The target is the transcription factor MBF1 from Gammaproteobacteria.

Target sequence: MKTRHVTLSPRTSLSLRLFAGLIEEGRLRKGWTRDELAERVGVGVVTIRQVAKGSPRVAIGTYFEAATLVGVSLFSDDLDTLRREHDTQRERLTLLPKRASRQHDEPIDDDF

Starting minibinder sequence: SFEDLSEEEKAWYIFLEFVETLVDEIEKFKRENGRPPSEDDLFDIIVYIDKKLEEKFGKAAIDAFKEYVRSQ

Modelled complex:
């Protein structure tokens, strides 16, 4: 079995940690626990905790799937479907009390 | 060179390029607008980056990347 080895520059490592923060923010906007995200991705919750830390030892597929599920979708083949889902999610958030569930609204720039 | 990399190495290269570009675009948005991007702004940024990276790497490389990550 080939051992996976990823060495990142400091800049790339920081970027991956910041990307992990976007995934965490997306998870929280969905109202999902890490267990629930793990179930949807198809991995153990320990792996999702490593995603949240920006670990370079997590498989790319795990990052990709987690990001997609929380609305940070790269290279989507189905932009029209994603745009409809995005517009629908925005409409639902407009109907919710913004201050009750928004851990990101007021200080969102501090997360990134 | 990129063409000499394994399929997994190519996938990591493209993924990290996307991640780094996204962070850079978010910081640029903050500088230009004086606020963090909204969810709509972030969606637009991601669509832009997808196009930019497809232009850089070519459709074939991006299709191979998608196939690789879906097989994970």
């Amino acid at each position: 079995m080939k051992t996976r080895h990823v060495t990142l520059s400091p800049r790339t490592s920081l970027s991956l940690r910041l990307f992990a923060g976007l995934i965490e923010e997306g998870r929280l906007r969905k109202g999902w626990t890490r267990d629930e995200l793990a179930e949807r991705v198809g991995v153990g919750v320990v792996t999702i905790r490593q995603v949240a830390k920006g670990s370079p030892r997590v498989a790319i597929g795990t990052y990709f799937e987690a990001a997609t599920l929380v609305g940070v979708s790269l290279f989507s083949d189905d932009l029209d479907t994603l745009r409809r889902e995005h517009d629908t999610q925005r409409e639902r958030l407009t109907l919710l009390p913004k201050r009750a569930s928004r851990q990101h609204d007021e200080p969102i720039d501090d997360d990134f | 060179s990129f063409e000499d990399l394994s399929e997994e190495e190519k996938a990591w290269y493209i993924f990290l390029e996307f991640v780094e570009t996204l962070v850079d675009e978010i910081e640029k948005f903050k500088r230009e607008n004086g606020r963090p991007p909204s969810e709509d702004d972030l969606f637009d940024i991601i669509v832009y980056i997808d196009k930019k990276l497809e232009e850089k790497f070519g459709k074939a490389a991006i299709d191979a990347f998608k196939e690789y990550v879906r097989s994970q």

All structures and binding effects described here are computed, not measured.

The first variant, P36E, leaves predicted binding about the same as that of the starting design. Position 36 lies in a binder loop, where neither proline nor glutamate keeps a lasting contact with the target. The starting design remains the current lead.

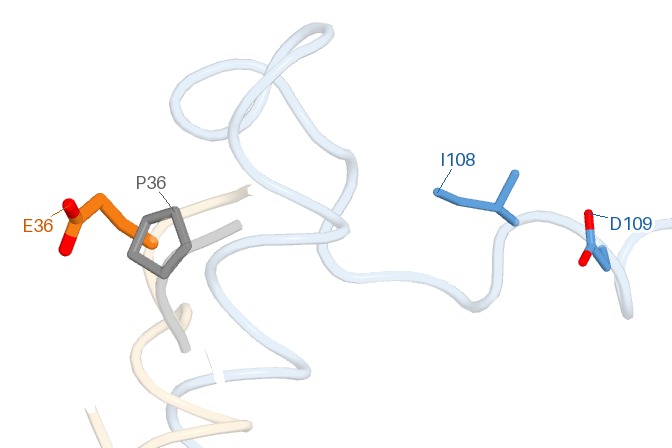
P36E with target I108 and D109, showing the old side chain in gray, the new one in orange and target residues in blue. Only one of the repeated predictions is pictured each time, with dashes for its possible hydrogen bonds; only those that persist from model to model count as bonds in the text.

I14G/D50M is predicted to destabilize the complex greatly and is set aside. In the lead, I14 on helix 1 and D50 on helix 2 both rest against target F75, and D50 also hydrogen-bonds to its backbone. The variant cannot be placed reliably on the target. Either substitution could be responsible, since glycine removes a hydrophobic side chain and methionine lacks aspartate's carboxylate.

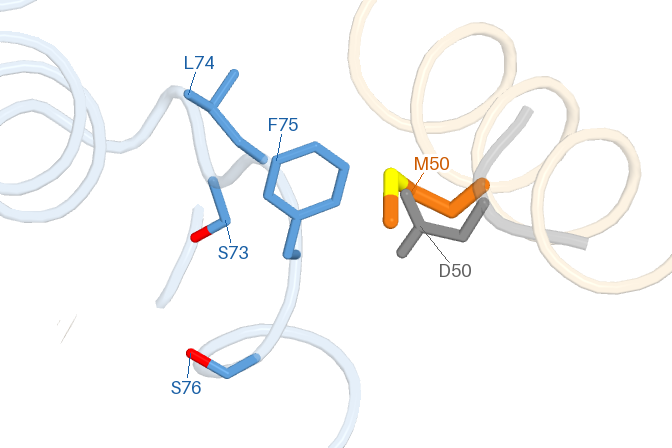
D50M with target S73, L74, F75 and S76.

E20A/V69A is a better predicted binder and becomes the current lead. On helix 1, E20 gives up a salt bridge to target R11 and a hydrogen bond to target T12, leaving an alanine that just grazes target S15. On helix 3, A69 meets target F64 as valine did, and binder F65 gains contact with target I60. A smaller residue at 69 may let that helix settle better, but neither substitution is tested alone.

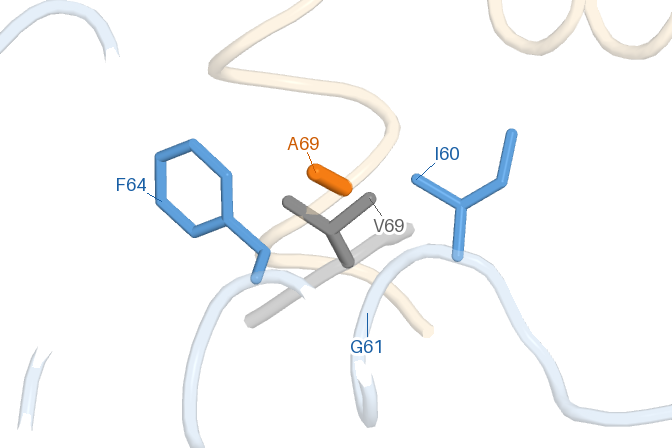
V69A with target I60, G61 and F64.

Adding F65L is predicted to stabilize the complex, and the substitution is carried forward. This helix 3 leucine still touches target F64 and F75, though it no longer reaches target I60. Binder F15 now contacts target F64, while binder R70 loses a salt bridge to target D77. Leucine may fit between the target's aromatic rings more comfortably than another ring does.

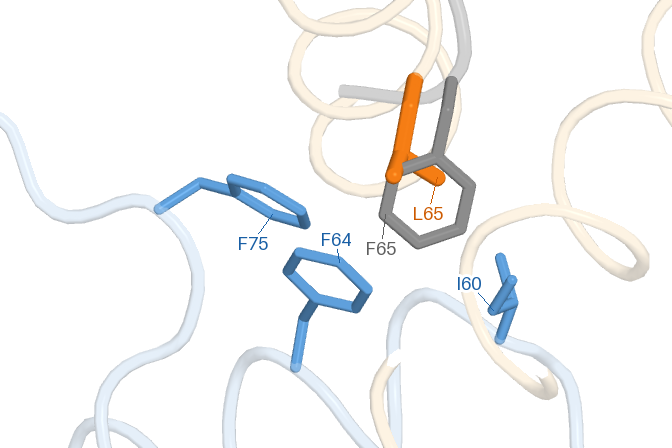
F65L with target I60, F64 and F75.

With F43L, predicted binding is essentially unchanged, so the lead keeps F43. This helix 2 ring lies against target L82 and H86, whereas leucine finds no consistent partner. Elsewhere, binder Q72 trades packing against target G61 for hydrogen bonds to the backbone of target I60 and G61. Either these compensate, or the ring contributes little.

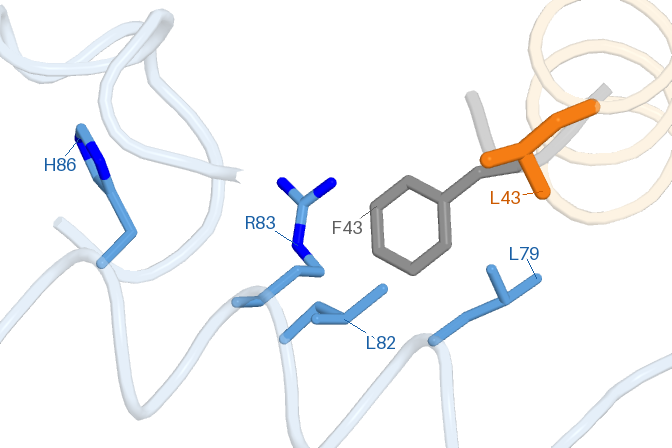
F43L with target L79, L82, R83 and H86.

A11I/W12L is expected to be a much weaker binder and is dropped. On the lead's helix 1, A11 only brushes target I60, while W12 spreads across target P56, I60 and Y63. No dependable binding arrangement emerges for the variant. Crowding at 11 and loss of the large ring at 12 are both plausible causes.

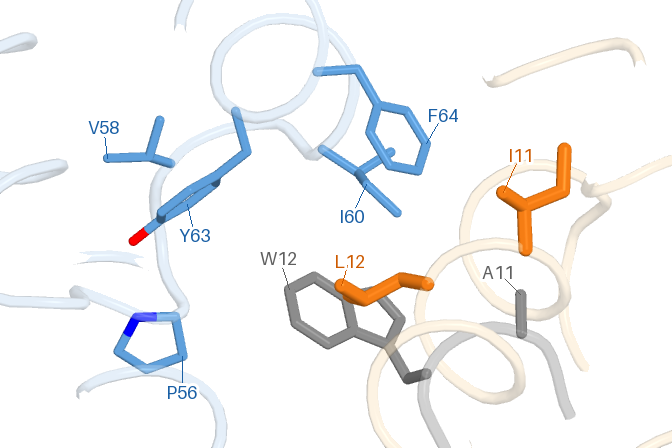
A11I/W12L with target P56, V58, I60, Y63 and F64.

The single substitution W12M makes predicted binding far weaker and is not kept. The binder's placement is again uncertain, so methionine's contacts are unknown, but changing position 12 is enough to do the damage. A flexible hydrophobic chain probably cannot replace the broad, flat indole against target P56, I60 and Y63.

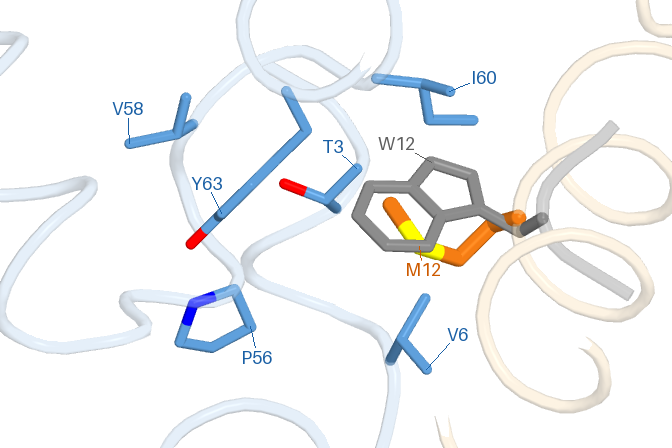
W12M with target T3, V6, P56, V58, I60 and Y63.

A20E/D44Q is predicted to bind more tightly and takes over as the current lead. The restored E20 recovers its salt bridge to target R11 and its hydrogen bond and packing with target T12. On helix 2, Q44 hydrogen-bonds to target H86, which the shorter aspartate hardly reached, and binder D40 gains a salt bridge to target R90. Both sites add polar contacts, so the credit cannot be assigned to either alone.

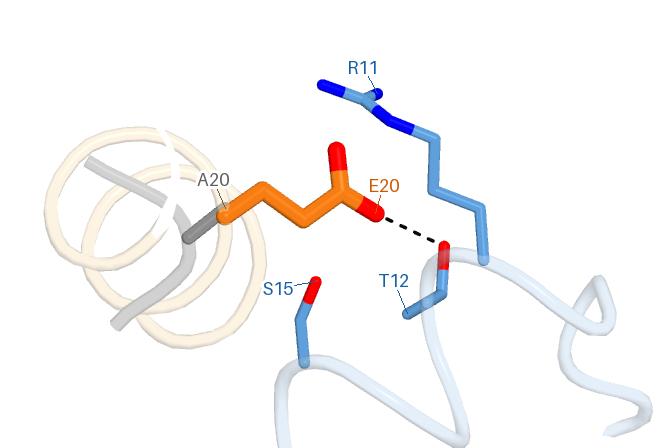
A20E with target R11, T12 and S15.

F15W/I46W is a far poorer predicted binder, and the lead stands. F15 on helix 1 sits among target L16, F19, I60, Y63, F64 and L74, while I46 on helix 2 skims target V72 and S73. The variant yields no trustworthy model of the complex. The bulkier tryptophans may overfill the interface at either site or both.

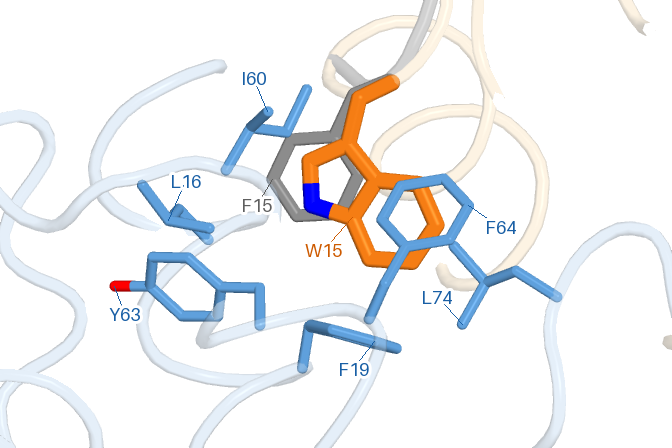
F15W with target L16, F19, I60, Y63, F64 and L74, with the variant superimposed on the earlier design's pose.

For W12L/E39D, predicted binding is much weaker, and neither substitution is retained. L12 makes only glancing contact with target V6 and I60, in place of tryptophan's broad packing. On helix 2, D39 preserves the salt bridge to target R29 but loses glutamate's packing against it. The binder shifts, separating its I14 from target F75 and its Q72 from target A59. Given the W12M result, losing tryptophan is the likelier cause, although E39D may contribute.

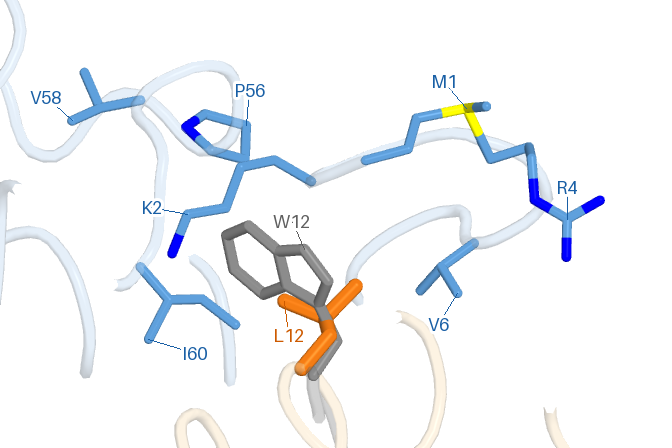
W12L with target M1, K2, R4, V6, P56, V58 and I60.

F15W on its own is predicted to destabilize the complex severely, so F15 stays. Tryptophan keeps most of phenylalanine's neighbors but loses target L74. Binder I14 also parts from target F75 and binder F43 from target L82, although binder E20 gains packing against target R11. The pocket seems sized for phenylalanine, with a larger ring disturbing the fit elsewhere.

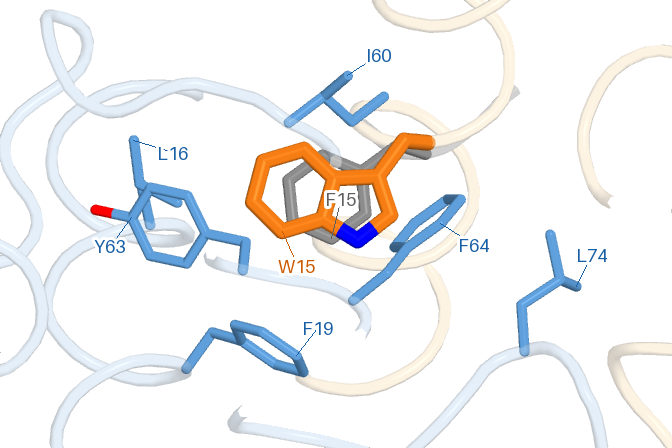
F15W with target L16, F19, I60, Y63, F64 and L74.

E8R is predicted to bind far more weakly and is discarded. Neither the lead's glutamate nor the new arginine holds a stable target contact from this helix 1 position, so the contacts do not explain the result. Charge repulsion is one possibility, since E8 pairs with target R4 in the starting design.

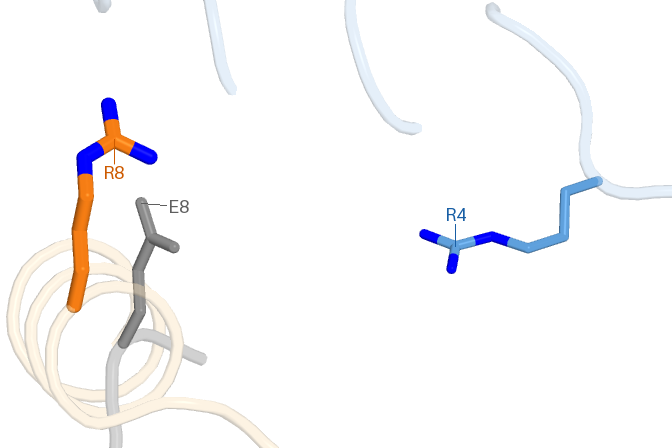
E8R with target R4.

D50R is expected to be a weaker binder than the current lead and is not adopted. Arginine lies against target L74, giving up aspartate's packing and backbone hydrogen bond at target F75. The binder moves: its I14 and F18 lose target F75, and its F15 loses target L74. New contacts, including binder F18 with target F19 and binder L53 with target L74, apparently do not make up the difference.

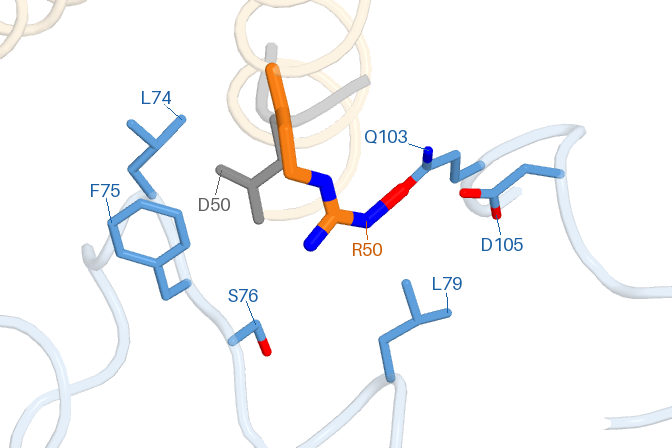
D50R with target L74, F75, S76, L79, Q103 and D105.

With Q44D/D50Q, predicted binding is weaker, leaving the lead unchanged. Position 44 exchanges its hydrogen bond to target H86 for a salt bridge to target R83. Q50 touches target F75 and L79, but hydrogen-bonds to the backbone of target S76 instead of F75. Binder E8 gains a salt bridge to target R4, and binder Q72 loses target A59. New polar contacts, it seems, need not be worth those they replace.

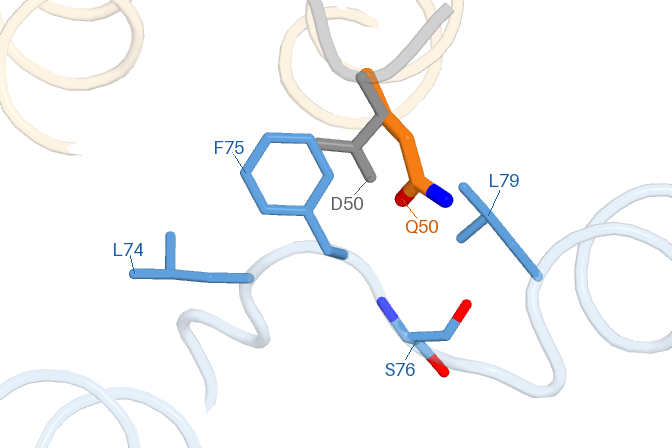
D50Q with target L74, F75, S76 and L79.

Q44H/A69L is a much poorer predicted binder and is also left behind. H44 loses the hydrogen bond to target H86 and only lightly meets target R90. L69 reaches target I60 as well as F64, and binder A11 closes on target I60, while binder Q72 leaves target A59. Extra bulk at 69 may displace the end of helix 3, consistent with the earlier V69A variant, but the lost hydrogen bond could matter as much.

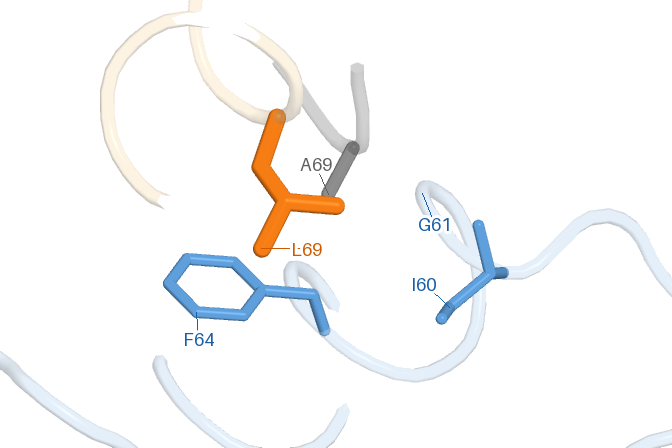
A69L with target I60, G61 and F64.

D50Q alone is predicted to bind more weakly, so aspartate is retained. Glutamine still leans on target F75 but lacks the hydrogen bond to its backbone, and binder I14 loses contact with the same residue. This substitution is thus unfavorable even with Q44 in place, perhaps because the longer, neutral side chain cannot reproduce aspartate's bonding geometry.

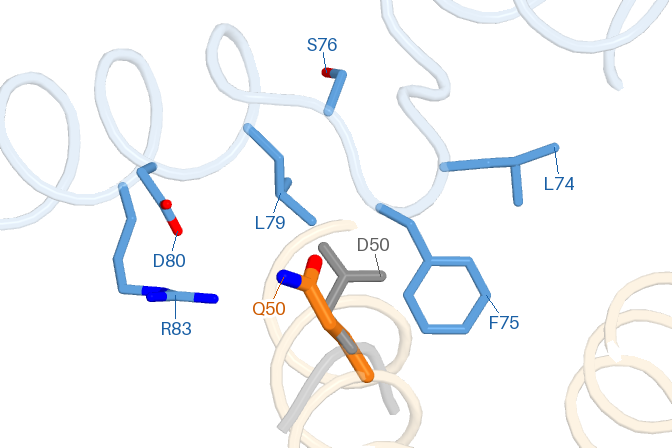
D50Q with target L74, F75, S76, L79, D80 and R83.

D50V is predicted to destabilize the complex greatly and is rejected. Valine touches target F75, but its side chain cannot hydrogen-bond, and binder K66 loses its own bond to that residue's backbone. Packing of binder I14 against target F75 and binder E39 against target R29 also disappears, despite gains such as a salt bridge from binder E54 to target R83. Hydrophobic contact alone appears insufficient beside this target loop.

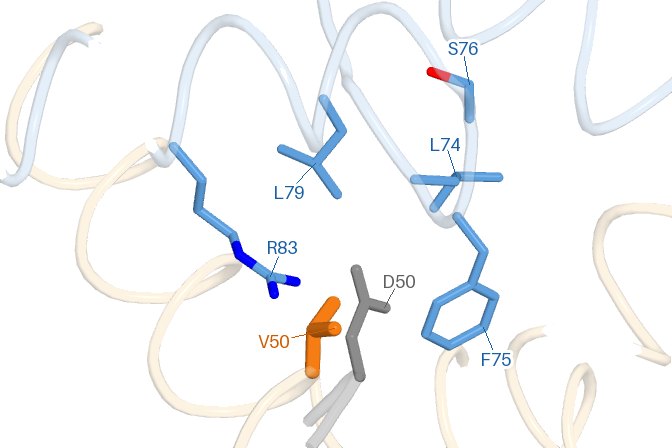
D50V with target L74, F75, S76, L79 and R83.

The best design overall is the lead obtained with A20E/D44Q, which is expected to be a much stronger binder than the starting design. Because position 20 has returned to glutamate, its net substitutions are D44Q/F65L/V69A.

Final sequence: SFEDLSEEEKAWYIFLEFVETLVDEIEKFKRENGRPPSEDDLFQIIVYIDKKLEEKFGKAAIDALKEYARSQ

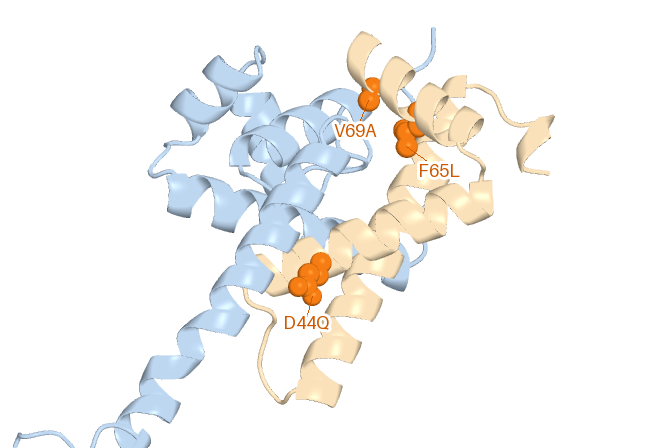
The final complex, with the target in pale blue, the binder in pale orange and the D44Q, F65L and V69A side chains as orange spheres.

Against this target, the predictions favor a hydrophobic helix 1 face with closely matched aromatic residues: tryptophan at 12 over target P56, I60 and Y63, and phenylalanine at 15 in the neighboring pocket. They also favor enclosing target F75 with binder I14, F18, L53, I62 and L65, while binder D50 and K66 hydrogen-bond to its backbone. Aspartate outperforms every alternative tried at 50. Beside target F64, leucine is preferred to phenylalanine at 65, and a small residue appears suitable at 69, though that evidence comes only from paired substitutions.

Around this core, the favored design has complementary polar groups: binder E20 and D24 pair with target R11, binder E39 with target R29, binder D40 with target R90, and binder Q44 with target H86. Their individual contributions remain untested. Positions 36 and 43 tolerate the substitutions tried, without benefit. The predictions argue against replacing the ring at 12 with an aliphatic chain, enlarging the ring at 15, placing arginine at 8, or giving up the hydrogen bond from position 50 to the backbone of target F75.